Side-chain changes in a minibinder against a DUF4440 protein

The target is a DUF4440 domain-containing protein from Mammaliicoccus. The binding site combines its N-terminal helix with nearby strands and loops. All structures and outcomes here are computed rather than measured, so real binding may differ.

Target sequence: MTFIKQQFYELEISHLNANNREDKDIILNLLDENFKEIGKSGKIIKKSDIENNSLHTFEYKISEFVTEKIQKGIVLVTYKLFNETDNVTTNRSTLWIRKNSEWKMRFHQGTII

Starting binder, a helical design of 86 residues: MTPEEYEAILQRLYAELVRKYPISEEDKRAIRRALADLVLDADDDADYDEGVRLLREAIRTGDIARLIRSLEALVARIRAENRAKQ

Here is the predicted structure of the unmutated complex.
Amino acid sequence: MTFIKQQFYELEISHLNANNREDKDIILNLLDENFKEIGKSGKIIKKSDIENNSLHTFEYKISEFVTEKIQKGIVLVTYKLFNETDNVTTNRSTLWIRKNSEWKMRFHQGTII
Amino acid sequence: MTPEEYEAILQRLYAELVRKYPISEEDKRAIRRALADLVLDADDDADYDEGVRLLREAIRTGDIARLIRSLEALVARIRAENRAKQ
């Protein structure tokens, strides 16, 4: 696994981690102020929605993990996620942007397949 | 030499380094993060050559803390140069 792929795999795992999702401060620190998500149901989720609500936790398997440098400071990640808790598989996309030497999640989308 | 060839050299040197010295998982993560940032932000061969030189020096000396500080400084310098080009 390349250095870039490993770095973003660890960031995606941090976002998916059940303990981090129970402790929202860690998740909120990963998110850009303008973060937007389109969930698997089609619902639009903003950072303020996460600040005000509980996050689901689940068990999962990741496969088909791909990183693509769009430009300096912007990386696109795609992967397949099998949710072992509900047996649903989604394709995921995440846009990571760099701010102040940290990578922040700017956009995330899950699509049922 | 292409960016892909430089990345392959960095990965080979990193593998040699971690095989040669007992390095904590925290330090391994710091080195890998800095090398990822180097690959993401480098503009030219000189940036890659400096990364290669730093890894070779660490392989010779075993000074992992110095390697981490030096790689982070290199990335910071590259990023400052990139901002100046805006």
């Amino acid at each position: 696994m390349t250095f870039i792929k490993q770095q973003f795999y660890e960031l995606e795992i941090s976002h998916l981690n059940a303990n981090n999702r129970e402790d929202k401060d860690i998740i909120l620190n990963l998110l850009d102020e303008n973060f937007k998500e389109i969930g698997k149901s089609g619902k639009i989720i903003k950072k303020s929605d996460i600040e005000n609500n509980s996050l689901h936790t689940f068990e999962y398997k990741i496969s088909e993990f791909v990183t693509e440098k769009i430009q300096k400071g912007i990386v696109l990640v795609t992967y397949k996620l099998f949710n072992e808790t509900d047996n649903v598989t989604t394709n995921r996309s995440t846009l990571w942007i760099r701010k102040n030497s940290e990578w922040k999640m700017r956009f995330h989308q899950g699509t049922i397949i | 030499m292409t960016p892909e060839e430089y990345e392959a050299i960095l990965q080979r040197l990193y593998a040699e380094l971690v095989r040669k010295y007992p390095i904590s998982e925290e330090d391994k993560r710091a080195i890998r993060r800095a090398l990822a940032d180097l690959v993401l932000d480098a503009d030219d061969d000189a940036d890659y050559d400096e990364g290669v030189r730093l890894l070779r020096e660490a392989i010779r000396t075993g000074d992992i803390a110095r390697l981490i500080r030096s790689l982070e400084a290199l990335v910071a310098r590259i990023r400052a140069e990139n901002r100046a080009k805006q």

The target's helix presents Phe3, Ile4, Gln7, Glu10 and Leu11, while its strands and loops add Lys69, Lys72, Arg98, Ser101 and Trp103. The binder lays helix 2 across this surface, flanked by helices 1 and 4. Each step mutates the reference, meaning the best design so far, and is compared with it.

Step 1 is Arg29Tyr in the binder's helix 2, where the arginine only grazes target Glu10. The variant is predicted to bind about the same, so the reference stays. Tyrosine is just as marginal a neighbour for Glu10, which probably explains why losing the positive charge costs so little.

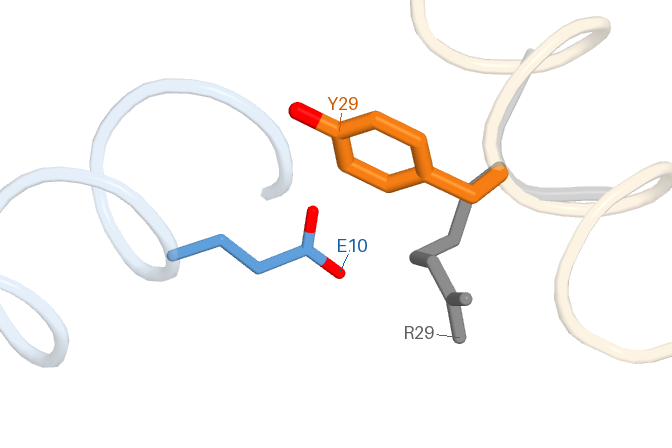
Arg29Tyr beside target Glu10, with the old side chain in gray, the new one in orange and the target in blue. Each close-up shows one of several predicted models, with close polar atoms joined by dashes; a bond that most other predictions lack is treated as absent in the text.

Step 2 pairs Gln11Met in helix 1 with Arg79Gln in helix 4. Gln11 rests against target Phe3, and Arg79 lies against target Arg98, another positive charge. The pair is expected to strengthen the complex and becomes the reference.

Met11 covers target Thr2 as well as Phe3, while Gln79 only brushes Arg98 and Ser101. Elsewhere, binder Glu7 gains a hydrogen bond to the backbone of target Ile4, and binder Asp37 a salt bridge with Arg98. Better hydrophobic packing and relief of charge repulsion are both plausible, but neither mutation can take the credit alone.

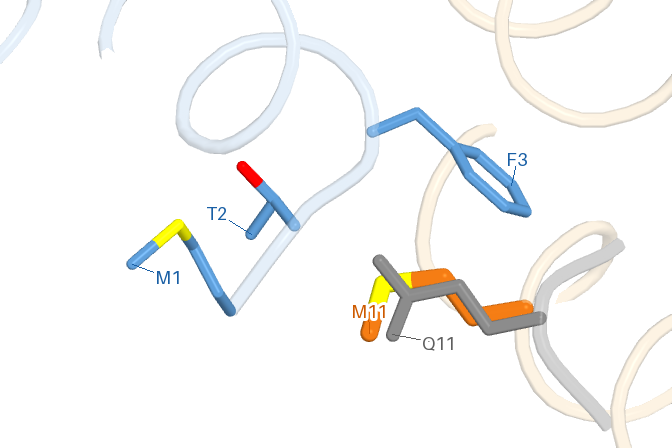
Gln11Met with target Met1, Thr2 and Phe3.

Step 3 makes Leu10Met in helix 1, at the fringe of target Phe3. The sequence containing it is predicted to bind more tightly, and the mutation is carried forward. Methionine touches Phe3 as lightly as leucine does, so the contacts do not explain the gain.

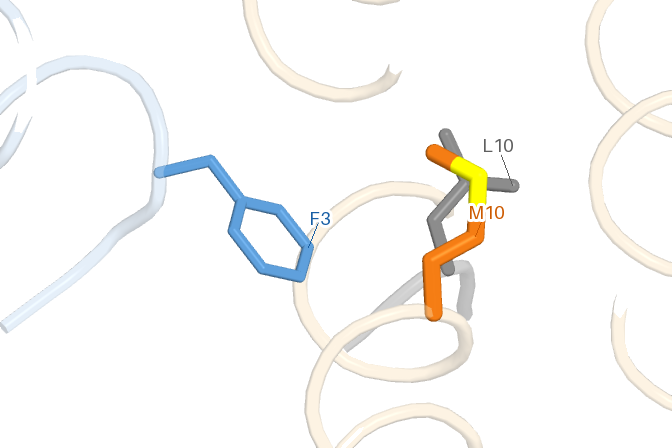
Leu10Met near target Phe3.

Step 4 is Arg33Trp in helix 2, replacing an arginine that hydrogen-bonds to the backbone of target Ser101. This variant is modelled as binding better and takes over as the reference.

The tryptophan lies against Gln7, Glu10 and Leu11 of the target's helix. Its broad ring probably buries enough surface there to outweigh the lost hydrogen bond. Other binder residues may contribute too: Arg29 now forms a salt bridge with Glu10, and Gln79 a hydrogen bond to Ser101.

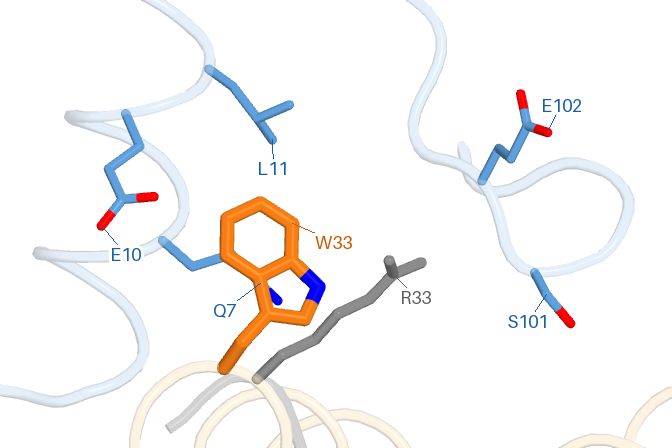
Arg33Trp with target Gln7, Glu10, Leu11 and Ser101.

Step 5 puts Asp45Pro into helix 3, where the aspartate has no lasting contact with the target. The mutation is expected to leave the complex about as stable, and it is not kept. Proline makes no steady contact either, and the binder seems to tolerate its rigid backbone here.

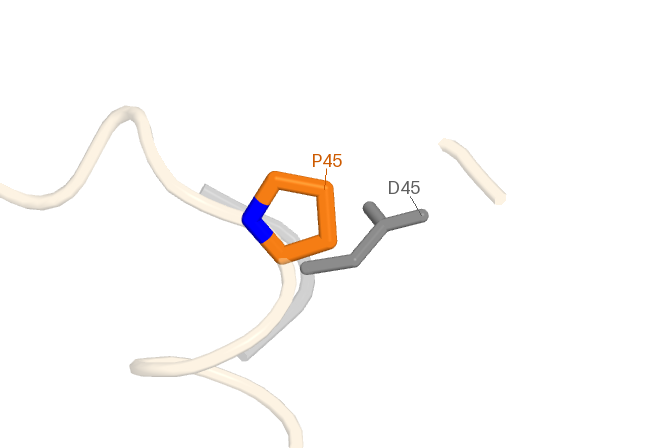
Asp45Pro, with no target residue close enough to draw.

Step 6 is Asp37Val in helix 2. The aspartate hydrogen-bonds to target Gln7 and forms a salt bridge with target Arg98. The sequence with valine is predicted to bind far more loosely and is set aside.

Valine has neither a charge nor a polar tip, and it only skims those two residues. Binder Arg29 also loses its salt bridge, and binder Trp33 its packing against target Glu10 and Leu11. This suggests that the mutation unsettles a whole stretch of helix 2.

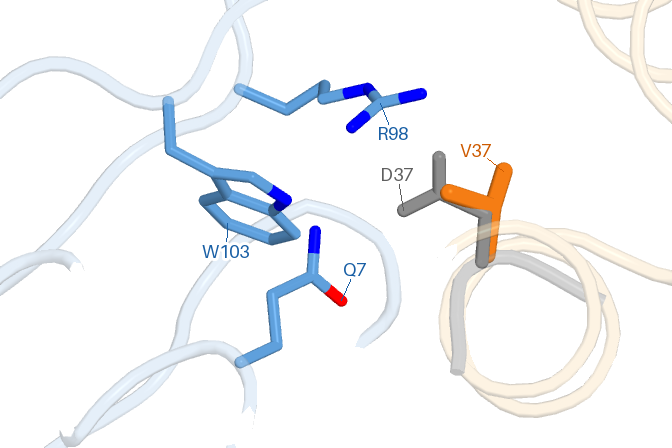
Asp37Val among target Gln7, Arg98 and Trp103.

Step 7 combines Asp41Leu in helix 2 with Gln79Gly in helix 4. Asp41 has a salt bridge with target Arg98 and a backbone hydrogen bond to target Lys72, while Gln79 hydrogen-bonds to target Ser101. The variant's computed binding is about the same, and the reference holds.

Those polar contacts disappear, as does the backbone bond from binder Leu40 to target Lys69. In exchange, Leu41 packs against target Arg98 and Trp103, binder Asp37 hydrogen-bonds to Trp103, and Leu40 reaches target Val75. The gains may roughly cancel the losses.

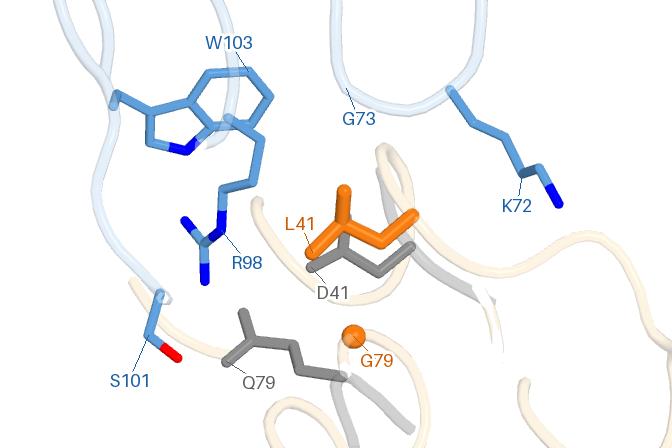
Asp41Leu and Gln79Gly with target Lys72, Arg98, Ser101 and Trp103.

Step 8 makes Glu7Ile in helix 1. The glutamate sits against target Thr2 and hydrogen-bonds to the backbone of Phe3 and Ile4. The mutation is expected to weaken the complex and is dropped. Isoleucine finds no steady contact with the target. Backbone NH groups at the start of a helix lack partners within it, so a carboxylate probably serves as a cap here, which a hydrocarbon cannot do.

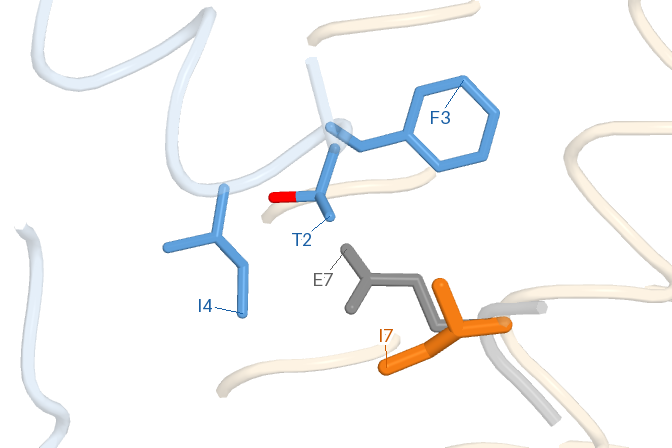
Glu7Ile beside target Thr2, Phe3 and Ile4.

Step 9 is Leu35Trp in helix 2, where the leucine leans on target Phe3. The sequence containing it is predicted to bind more loosely, so leucine stays. Tryptophan still meets Phe3, but binder Glu7 loses its hydrogen bond to the backbone of target Ile4. The larger ring may crowd Phe3 and nudge the start of the target's helix out of place.

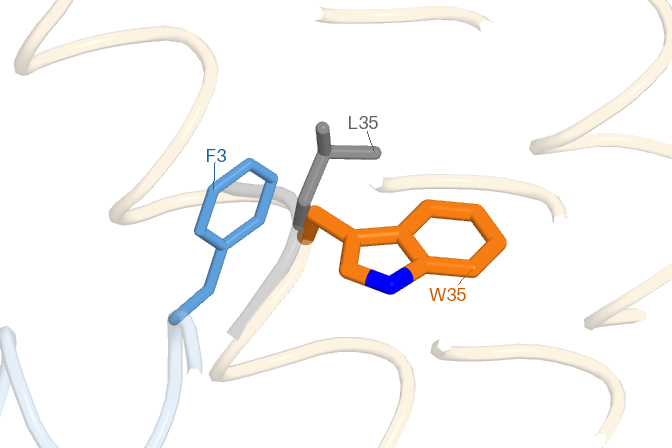
Leu35Trp against target Phe3.

Step 10 joins Leu40Met in helix 2 with Arg83Lys in helix 4. Leu40 sits among target Ile4, Lys69 and Trp103, with a backbone hydrogen bond to Lys69, and Arg83 hydrogen-bonds to target Ser101. This variant is modelled as binding about equally well, and neither mutation is kept.

Methionine preserves leucine's contacts and adds target Lys72, while Lys83 has no steady partner. Binder Trp33 gains a hydrogen bond to target Glu10, and binder Glu7 trades its bond to Ile4 for packing against Phe3. A flexible hydrophobic chain seems a reasonable stand-in for leucine.

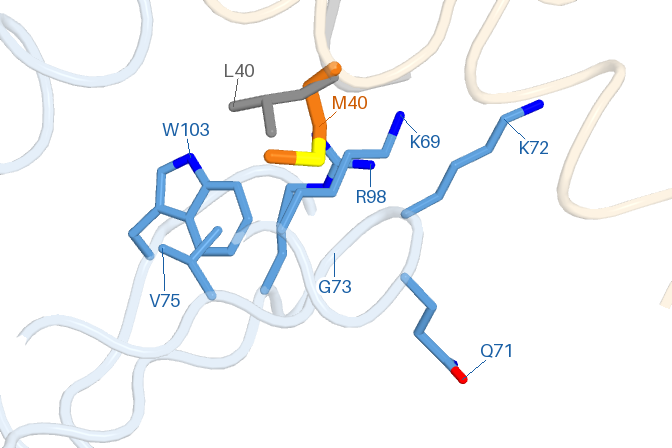
Leu40Met with target Lys69, Lys72, Val75 and Trp103.

Step 11 is Asp37Ser, again changing the helix 2 aspartate that links target Gln7 and Arg98. It is expected to weaken the complex, and the reference is unchanged. Serine only just reaches Gln7 and makes no salt bridge, while binder Trp33 switches from packing against target Glu10 to hydrogen-bonding with it. Since a small polar residue falls short as well as valine, the position probably needs the carboxylate's charge and reach.

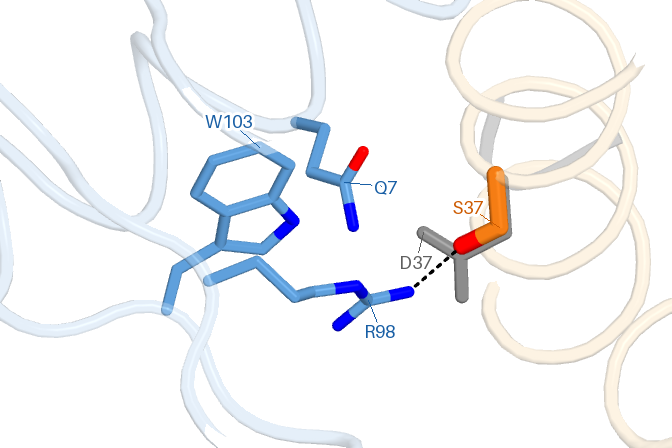
Asp37Ser among target Gln7, Arg98 and Trp103.

Step 12 brings Glu7Arg and Met11Arg to helix 1. Glu7 bonds to the backbone of target Phe3 and Ile4, and Met11 covers target Thr2 and Phe3. The sequence with both is predicted to bind more loosely and is not taken forward. Arg7 has no lasting contact, and Arg11 keeps only Phe3. Loss of the helix cap would fit the Glu7Ile result, though this step cannot separate the two mutations.

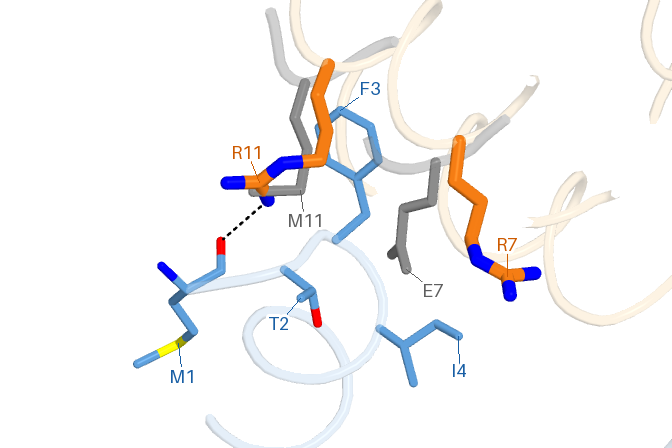
Glu7Arg and Met11Arg with target Met1, Thr2, Phe3 and Ile4.

Step 13 pairs Leu35Ala in helix 2 with Ile78Val in helix 4. Leu35 contacts target Phe3, whereas Ile78 has no regular target partner. Predicted binding for this variant is about the same, so the reference stands.

Alanine still touches Phe3, and Val78 stays out of the interface. Binder Glu7 gains packing against Phe3, and binder Asp43 against target Lys72. Read alongside Leu35Trp, this suggests that position 35 tolerates losing bulk more easily than gaining it.

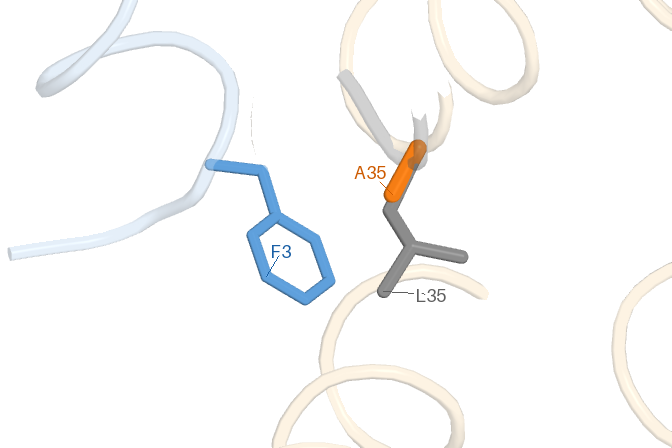
Leu35Ala against target Phe3.

Step 14 makes Leu40Phe, at the helix 2 leucine that lies among target Ile4, Lys69 and Trp103. The mutation is expected to weaken the complex greatly and is discarded.

Phenylalanine keeps those neighbours and adds target Lys72, Gly73 and Val75. However, the backbone hydrogen bond to Lys69 goes, and binder Asn82 loses its hold on Lys72. The rigid ring may wedge the surfaces apart where methionine can bend to fit. Touching more of the target does not necessarily mean fitting it better.

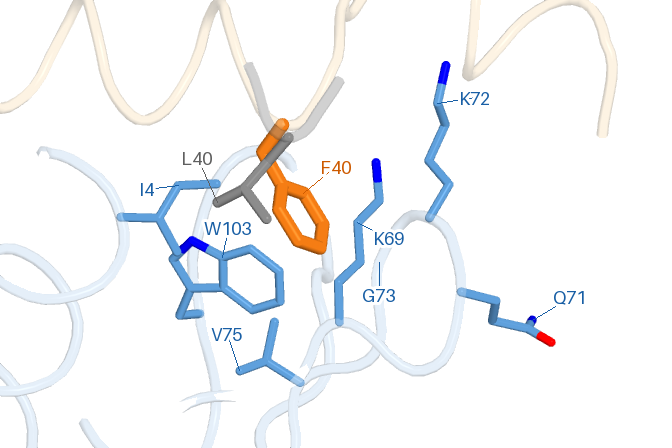
Leu40Phe with target Ile4, Lys69, Lys72, Gly73, Val75 and Trp103.

Step 15 is Asn82Asp in helix 4, where the asparagine rests against target Lys72 and hydrogen-bonds to it. The new sequence is computed to bind about as tightly, and asparagine is retained. Aspartate keeps the packing and turns the hydrogen bond into a salt bridge. The added attraction may be offset by the cost of drawing charged groups away from water.

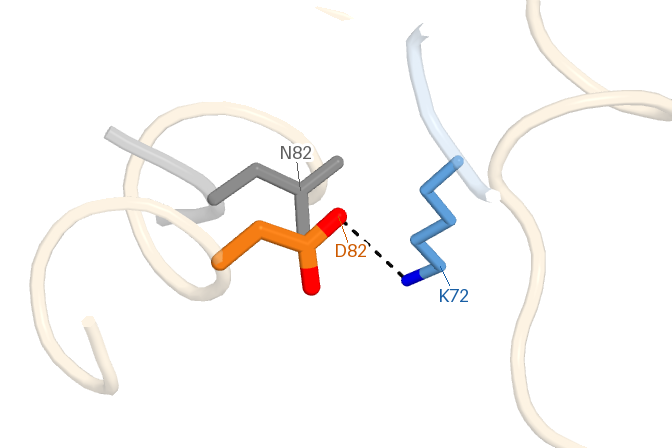
Asn82Asp beside target Lys72.

Step 16 reverses a charge in the binder's helix 4 with Glu72Arg, at a position with no steady target contact. The variant is predicted to bind much the same and is not adopted. Arginine finds no partner either, so this charge probably lies too far from the interface to matter.

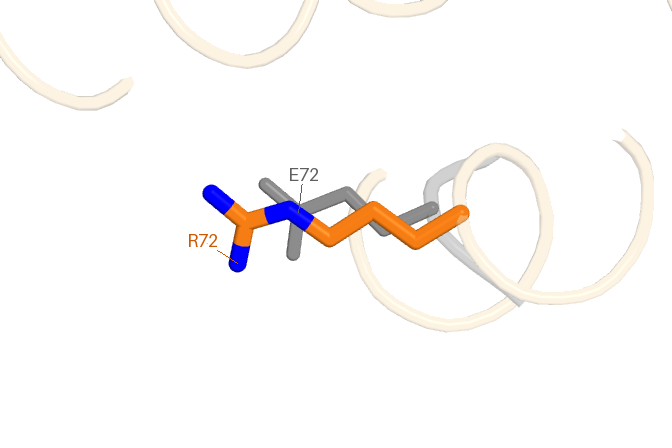
Binder mutation Glu72Arg, with no target residue near enough to show.

Step 17 reverses a charge in helix 2 with Asp41Lys. The aspartate pairs with target Arg98 and has a backbone hydrogen bond to target Lys72. The mutation is expected to weaken the complex severely, and aspartate stays.

The variant cannot be placed reliably on the target, so its contacts are unknown. Leucine is tolerated here in step 7, alongside Gln79Gly, which makes the missing salt bridge an incomplete explanation. Repulsion between the new lysine and the target's Arg98 and Lys72 is a likelier cause.

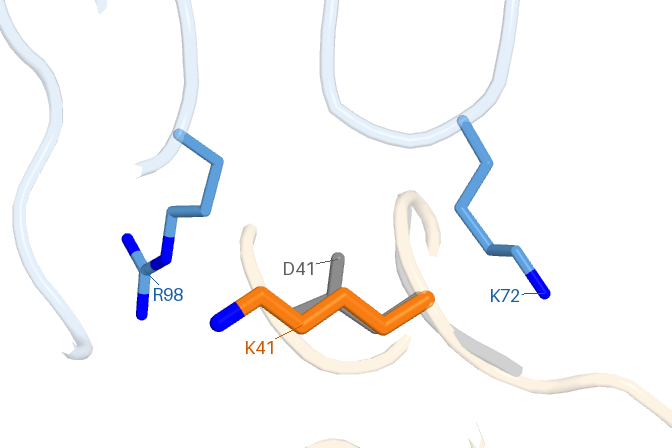
Asp41Lys with target Lys72 and Arg98.

Step 18 is Tyr14Gln in helix 1, where the tyrosine lies against target Phe3. The sequence containing it is predicted to bind with roughly unchanged tightness, leaving the reference in place. Glutamine also packs against Phe3, so an aromatic ring seems optional here. Binder Gln79 loses its hydrogen bond to target Ser101 at no evident cost.

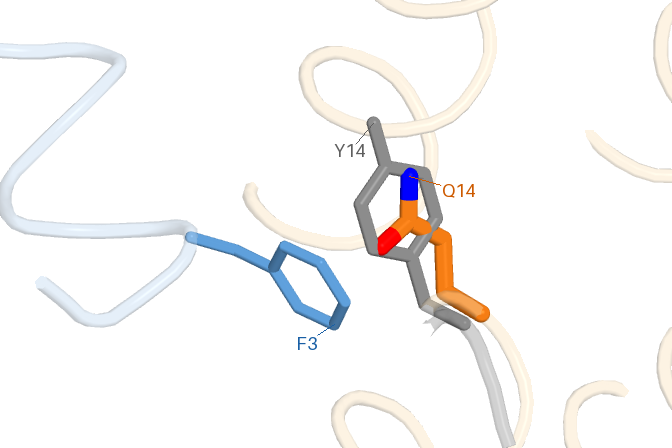
Tyr14Gln against target Phe3.

The best design overall is the reference from step 4, carrying Leu10Met, Gln11Met, Arg33Trp and Arg79Gln. It is predicted to bind far better than the start, and its interface is modelled with confidence.

Final sequence: MTPEEYEAIMMRLYAELVRKYPISEEDKRAIRWALADLVLDADDDADYDEGVRLLREAIRTGDIARLIRSLEALVARIQAENRAKQ

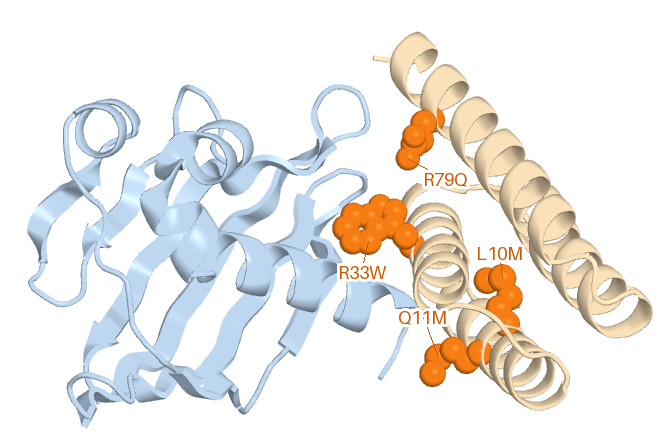
The whole final complex, with the target in pale blue, the binder in pale orange and the side chains that differ from the start as orange spheres.

Along the target's N-terminal helix, the predictions favor a binder with glutamate at position 7 to cap the backbone and tryptophan at 33 to cover target Gln7, Glu10 and Leu11. Around target Phe3 they favor methionine at 10, for unclear reasons, and methionine at 11, whose benefit is seen only together with a neutral glutamine at 79. Toward the target's basic strands and loops, they favor aspartate at binder position 37 to link Gln7 and Arg98, leucine or perhaps methionine at 40, and aspartate or perhaps leucine at 41.

The predictions argue against bulky aromatic rings at binder positions 35 and 40, against removing the carboxylates at 7 and 37, and against positive charge facing target Arg98 and Lys72, above all at 41. The substitutions tried at binder positions 14, 29, 45, 72 and 82 change predicted binding little, so these look like the places with the most freedom.